Side-Chain Changes in an Antibody Fv Against a MerR-Family Regulator

The starting design is an antibody Fv that sits against a mostly helical face of a MerR-family transcriptional regulator from unclassified Bacteroidota. All structures and binding outcomes here are computed predictions, not measurements.

Target: MDKMYYKISEVSQMLGETYATLRFWESEFADRLRIHKIKGTRYYKDEDIETIKNIQYLLRKAGCTIEGAKAKLANDTHRVAARRDVSERLRAVRDELLAIRREINTTSFTDDVIID

Starting design: VH: EVQLVESGAEVKKPGASVKVSCKASGYTFTEYPMHWVRQAPGQRLEWMGWILVDNGMSKYSQKFQDRVTITRDTSASTAYMELSSLRSEDTAIYYCARFDEVESSSDDYDYVAYLDYWGQGTLVTVSS VL: QSALTQPASVSGSPGQSITISCTGTSSDVGDHTVVSWFQQHPGKAPKLMLYDVSVRASGVSSRFSGSKSGNTASLTISGLQAEDEADYYCSSLTSSLKVVFGGGTKLTVL

The two are predicted to dock like this:
Amino acid sequence: MDKMYYKISEVSQMLGETYATLRFWESEFADRLRIHKIKGTRYYKDEDIETIKNIQYLLRKAGCTIEGAKAKLANDTHRVAARRDVSERLRAVRDELLAIRREINTTSFTDDVIID
Amino acid sequence: EVQLVESGAEVKKPGASVKVSCKASGYTFTEYPMHWVRQAPGQRLEWMGWILVDNGMSKYSQKFQDRVTITRDTSASTAYMELSSLRSEDTAIYYCARFDEVESSSDDYDYVAYLDYWGQGTLVTVSS
Amino acid sequence: QSALTQPASVSGSPGQSITISCTGTSSDVGDHTVVSWFQQHPGKAPKLMLYDVSVRASGVSSRFSGSKSGNTASLTISGLQAEDEADYYCSSLTSSLKVVFGGGTKLTVL
Repeated sequence: MDKMYYKISEVSQMLGETYATLRFWESEFADRLRIHKIKGTRYYKDEDIETIKNIQYLLRKAGCTIEGAKAKLANDTHRVAARRDVSERLRAVRDELLAIRREINTTSFTDDVIID
Repeated sequence: EVQLVESGAEVKKPGASVKVSCKASGYTFTEYPMHWVRQAPGQRLEWMGWILVDNGMSKYSQKFQDRVTITRDTSASTAYMELSSLRSEDTAIYYCARFDEVESSSDDYDYVAYLDYWGQGTLVTVSS
Repeated sequence: QSALTQPASVSGSPGQSITISCTGTSSDVGDHTVVSWFQQHPGKAPKLMLYDVSVRASGVSSRFSGSKSGNTASLTISGLQAEDEADYYCSSLTSSLKVVFGGGTKLTVL
């Protein structure tokens, strides 16, 4: 709510990407990522994180090349974000179904365990 | 213990290609980028490029950009450097080196990065 | 692209302290003030000695220390020993995500 900026370590943790990957994407997608930088320290806004999530989706889930991802972001950012959101929701449903199957087949967890 | 073991020495003719391998062990291969650095006889260390092992994306030195391809095989924990259109001045020892990075506590930068472990080197000789 | 300048050679007697400099241009070094130092004996791969200007790599003697002032990083070896005779390289990561090496310094122990 009150957090205006994130450090590279926080973005790395949120997205499961290394610092090297985040810097590589910043360089390749410079037209869309203008990370605020003071004395070599990066400060990411929510808008930046959403852009990075779209890049991550296109490169890791949708299987685009760098050039293909640039083209998709240039032509229809809303469509990319919508496809990413659908993919995330389907993954969440899959994970819930797998957890239910484990509960039926094993005695692994209590109801108060937070997974993930 | 972290180890990087490179393929054996190679002798090539001008115009040929060479592909050097670097097999990693003792750590999670996909968590660390891999760099390639060469050293001609009596010369300085010369950076060639790097690969993000997790996703296969790479960046090359401008000098080598037209001739170098850096790849990896995650199932074999092995990185590769291929140099094409070889010339006699490409005679050198070729090193792979692991890239590590940590968050910095300094106000001047947000991370520190360095090449912490090196392969033993692969001599590539280019002669007619 | 950042360029790192080192002296071609330095020498010292056993037990003395010596310093090797590494100077970058102000425009690139200002964003990448972190310098690493490597030791290379003849016929061997480089070995990381220091990173983050002054942090010693695992197993590196406290005789090796590092500092930075302005655009110049320095490696200091105190209590010089014969086995310290080697080539020494500094390096940094440039703002364009490329690694730059210094030209190397040959240390001779007399």

Heavy-chain residues carry the prefix H:, light-chain residues L:, and target residues none; numbering is sequential along each chain. CDR-H2 covers Ala20, Thr21 and Phe24, while CDR-H3 reaches across Tyr19 and Arg23 to Arg42. Each mutant is built from and compared with the incumbent, the best design so far.

The first mutant combines H:Glu103Tyr and H:Tyr111Gln. The glutamate hydrogen-bonds to Ser9, and the tyrosine lies against Tyr19 and Arg23, hydrogen-bonding to the latter. The pair is expected to hurt. The mutant cannot be placed reliably, so disruption of either site is only a possible cause.

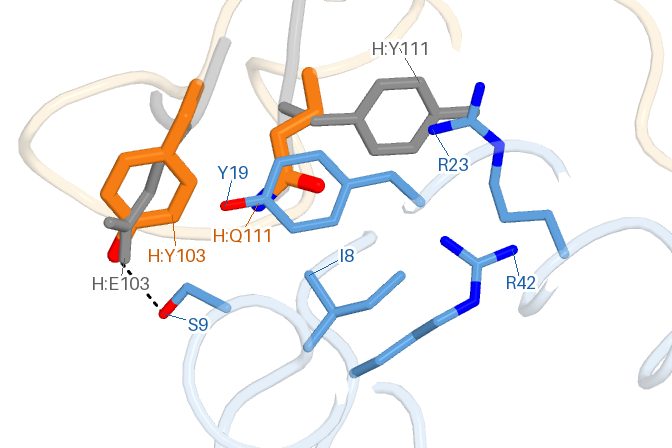
H:Tyr111Gln and H:Glu103Tyr near Ser9, Tyr19 and Arg23, with old side chains gray, new ones orange and target residues blue. The close-ups each come from a single predicted structure, whose polar contacts are dashed; only those that persist from model to model count as bonds in the text.

H:Leu52Pro replaces a leucine nestled among Ala20, Thr21 and Phe24, and H:Phe99Gln a ring that grazes Arg23. These changes are expected to hurt. The pose is uncertain, but proline may fill the leucine's space poorly and constrain the loop.

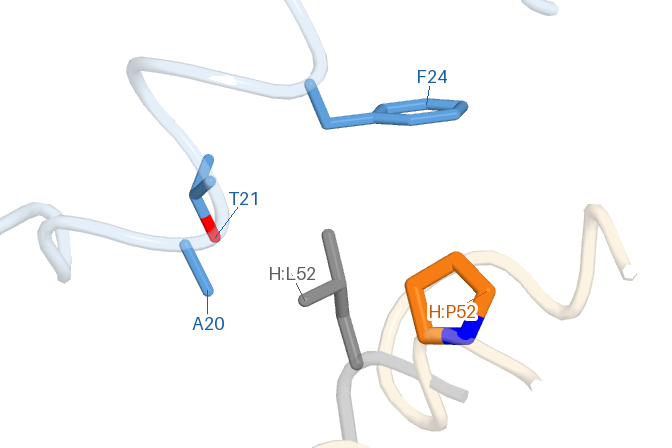
H:Leu52Pro beside Ala20, Thr21 and Phe24.

Next come H:Lys59Phe and H:Val102Gln. The lysine rests on Phe24, hydrogen-bonds to Ser27 and forms a salt bridge with Glu28; the valine only brushes Tyr19. The combination is expected to hurt. No dependable pose emerges, though phenylalanine can supply neither polar bond.

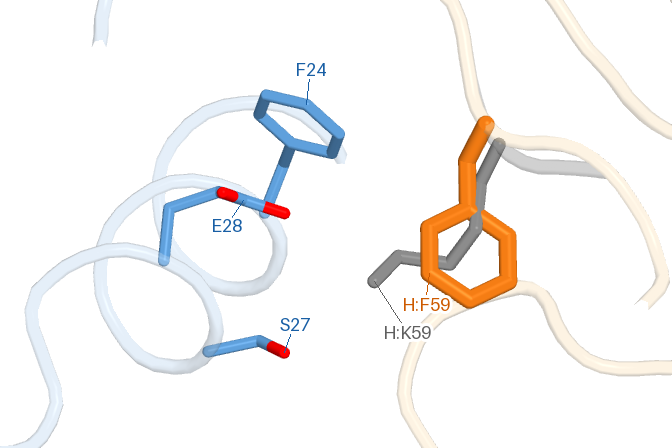
H:Lys59Phe, laid onto the earlier design's pose, with Phe24, Ser27 and Glu28.

H:Asp54Tyr and H:Asp110Asn each neutralize an acid. H:Asp54 pairs with Arg60 but lies near the like-charged Glu17. H:Asp110 touches Ile8 and Thr41 and binds both the backbone and the charge of Arg42. Together they are expected to hurt. Placement is again unreliable; giving up the arginine pairings is a plausible cost.

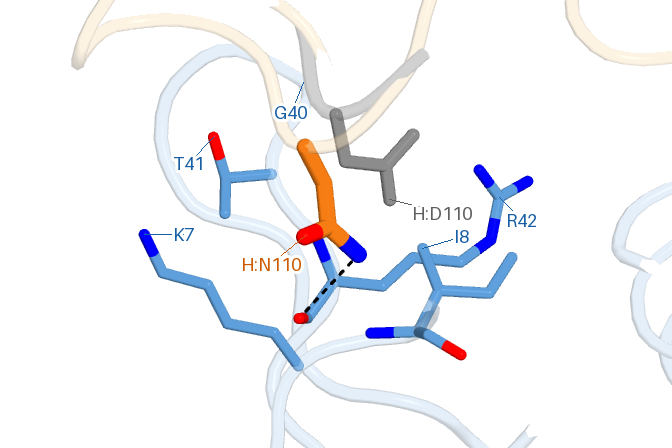
H:Asp110Asn among Ile8, Thr41 and Arg42.

H:Asn55Leu alters a residue in slight contact with Thr21 and Arg60, and L:Leu97Ser one that leans on Arg23 and Phe24. This mutant is expected to help greatly and becomes the incumbent. The new leucine settles against Trp25 and Arg60, and the serine hydrogen-bonds to Arg23. Added nonpolar burial, the new polar bond or both could be responsible.

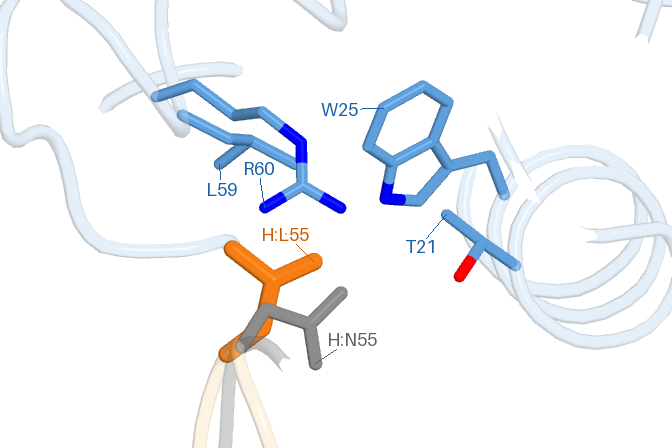
H:Asn55Leu with Thr21, Trp25, Leu59 and Arg60.

In the incumbent, H:Phe99 lies against Ala20, and H:Asp108 skims Lys39, Gly40 and Thr41. H:Phe99Glu with H:Asp108Glu is expected to help greatly, and both are kept. H:Glu99 forms a salt bridge with Arg23, which H:Glu101 relinquishes, while H:Glu108 stays peripheral. H:Pro33 meets Ala20, H:Trp50 meets Arg23, and H:Asp110 regains its bridge to Arg42. A better-placed acid at Arg23 is the likely benefit, although neither change is isolated.

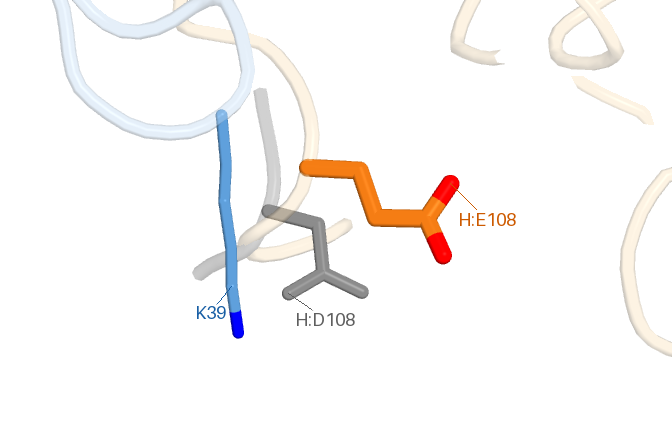
H:Asp108Glu near Lys39.

H:Met57Ile exchanges a side chain spanning Phe24, Leu59 and Ile66; its companion, L:Ser95Trp, enlarges one that just reaches Lys37. They are expected to hurt. The shorter, branched isoleucine misses Leu59. The tryptophan lands on Arg23, while H:Trp50 and L:Leu93 lose hold of it. Lost reach and crowding are both possible reasons.

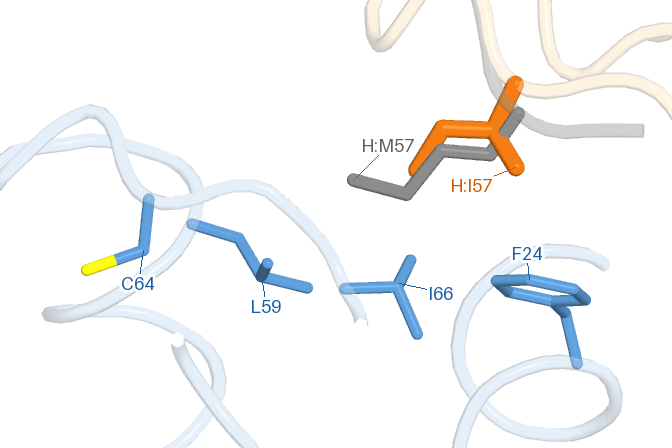
H:Met57Ile with Phe24, Leu59, Cys64 and Ile66.

Another mutant carries H:Glu101Asn and H:Tyr111Ile. The glutamate touches Tyr19 and hydrogen-bonds to the backbone of Tyr19 and Ala20; the tyrosine contacts Ile8 and Tyr19 and hydrogen-bonds to Arg23. Little difference is expected, and the incumbent stays. Asparagine now supplies a hydrogen bond to Arg23, and isoleucine covers Ile8, Tyr19 and Arg23, so the two may compensate for each other.

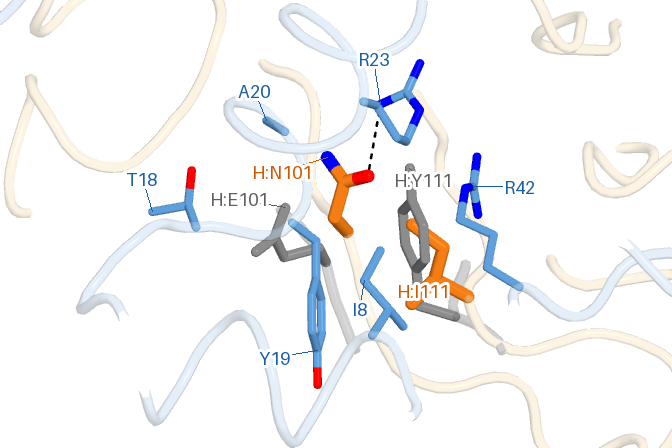
H:Tyr111Ile and H:Glu101Asn around Ile8, Tyr19, Ala20 and Arg23.

H:Glu99Gln removes the charge paired with Arg23, while H:Glu101Asp shortens the acid bonded to the target's backbone. The result is expected to hurt severely. Glutamine makes only glancing contact, and aspartate takes up Arg23 without the backbone bonds. H:Trp50 also slips from Ala20 and Arg23. The position of the acid seems to matter, beyond its mere presence.

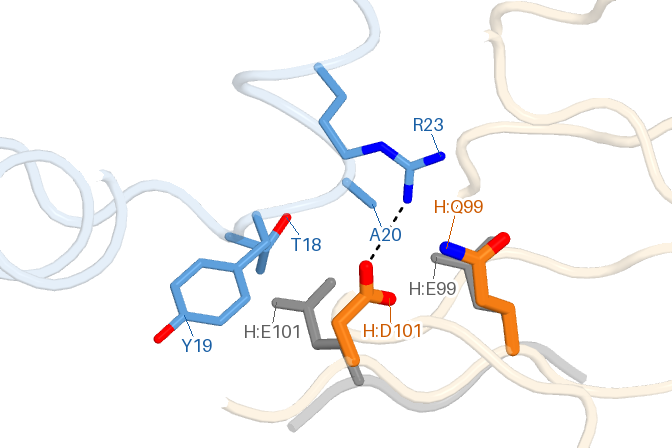
H:Glu101Asp and H:Glu99Gln near Tyr19, Ala20 and Arg23.

H:Lys59Ser and H:Glu99Ile replace the salt-bridge partners of Glu28 and Arg23, respectively. This pairing is expected to hurt badly. Serine retains the lysine's contact with Phe24 but not Glu28, and isoleucine finds no stable partner. H:Glu101 turns to Arg23, giving up its backbone bond to Tyr19, and the bridge from H:Asp110 to Arg42 disappears. The charged network probably suffers as a whole.

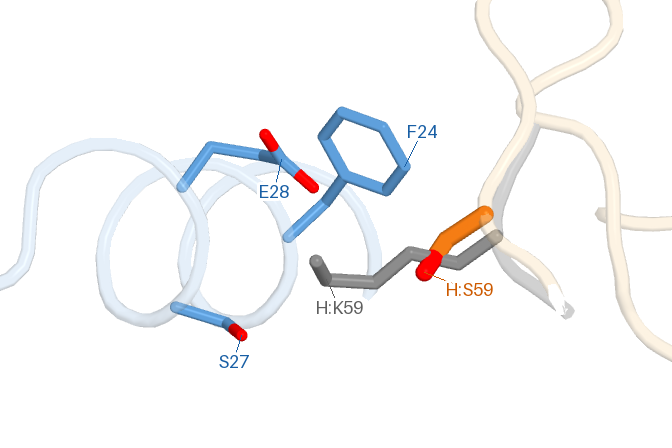
H:Lys59Ser beside Phe24, Ser27 and Glu28.

H:Leu55Gln makes the residue against Trp25 and Arg60 polar, and L:Ser95Gly trims the serine near Lys37. The mutant is expected to hurt. Glutamine keeps both neighbors and even hydrogen-bonds to Trp25, while glycine grazes Arg23 and Arg42. The new bond may not repay the cost of burying an amide, or glycine may loosen its loop.

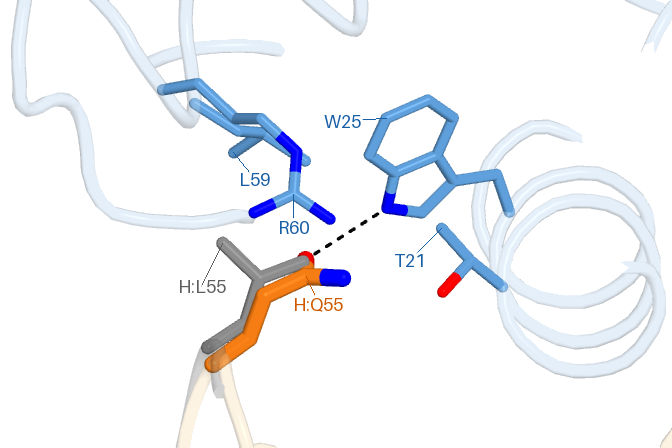
H:Leu55Gln with Thr21, Trp25, Leu59 and Arg60.

L:His32Asn and L:Val99Trp involve residues with no consistent target contact. They are expected to help, giving a new incumbent. Asparagine comes just within reach of Lys39, and tryptophan of Arg23. Such faint contacts do not explain the gain.

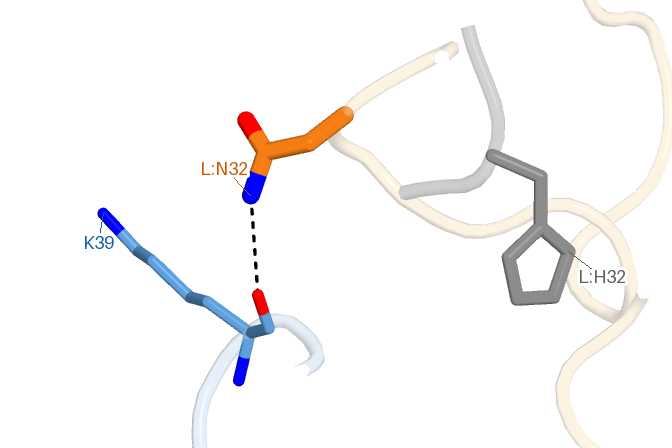
L:His32Asn near Lys39, with the old binder laid onto the new pose.

H:Leu52Phe enlarges the leucine among Ala20, Thr21 and Phe24, and H:Asp107His replaces an acid that skims Thr41. These are expected to hurt considerably. Histidine remains marginal, while phenylalanine keeps Ala20 and Thr21 but loses Phe24. H:Met57 parts from Leu59, and H:Trp50 and L:Leu93 from Arg23, suggesting that the ring is too bulky for the site.

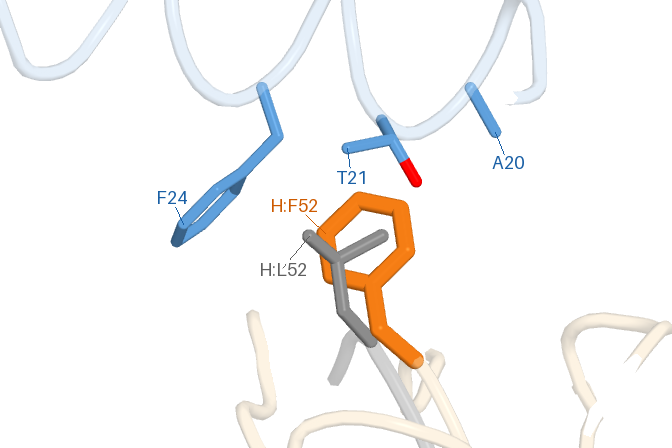
H:Leu52Phe against Ala20, Thr21 and Phe24.

H:Leu52Asp puts a charge in that same site, and H:Glu108Asp restores the original residue near Lys39, Gly40 and Thr41. The two are expected to hurt severely. H:Asp108 stays peripheral, while H:Asp52 hydrogen-bonds to Thr21 but abandons Ala20 and Phe24. A carboxylate probably suits this largely nonpolar patch poorly.

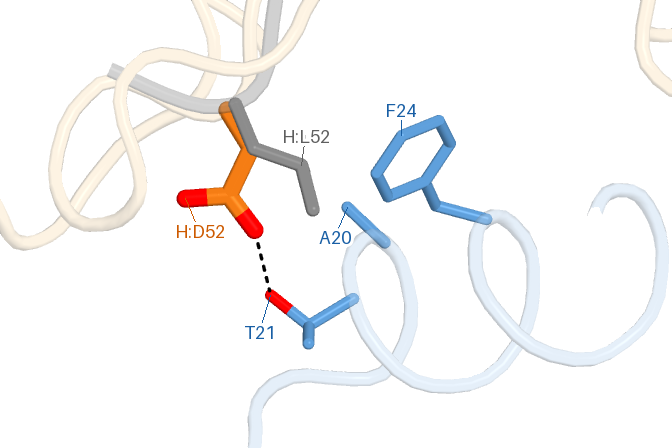
H:Leu52Asp next to Ala20, Thr21 and Phe24.

The best design overall carries H:Asn55Leu, H:Phe99Glu, H:Asp108Glu, L:His32Asn, L:Leu97Ser and L:Val99Trp. It is predicted to bind far better than the start, with a confidently modelled interface.

Final design: VH: EVQLVESGAEVKKPGASVKVSCKASGYTFTEYPMHWVRQAPGQRLEWMGWILVDLGMSKYSQKFQDRVTITRDTSASTAYMELSSLRSEDTAIYYCAREDEVESSSDEYDYVAYLDYWGQGTLVTVSS VL: QSALTQPASVSGSPGQSITISCTGTSSDVGDNTVVSWFQQHPGKAPKLMLYDVSVRASGVSSRFSGSKSGNTASLTISGLQAEDEADYYCSSLTSSSKWVFGGGTKLTVL

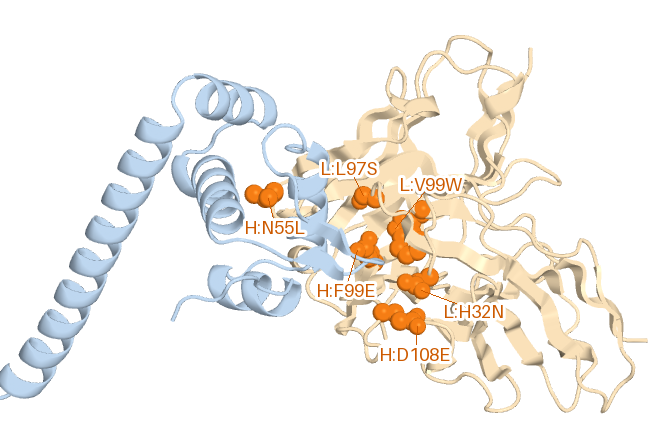
The whole final complex, with the target pale blue, the binder pale orange and side chains that differ from the start as orange spheres.

Because the changes come in pairs, individual preferences remain inferences. The predictions favor well-fitted nonpolar side chains in CDR-H2: H:Trp50 and H:Leu52 over Ala20 and Phe24, H:Leu55 against Trp25, and a long, flexible H:Met57 reaching Leu59 and Ile66. At Arg23 they favor an acid at H:99 with a small hydrogen-bonding partner at L:97, leaving H:Glu101 free to bind the backbone of Tyr19 and Ala20. Around this center, they favor H:Lys59 opposite Glu28, and aspartates at H:54 and H:110 opposite Arg60 and Arg42. H:101 and H:111 appear to tolerate a joint substitution. The changes to avoid are proline, an aromatic ring or an acid at H:52, loss of the charge pairs, and trading nonpolar contact for a hydrogen bond in CDR-H2.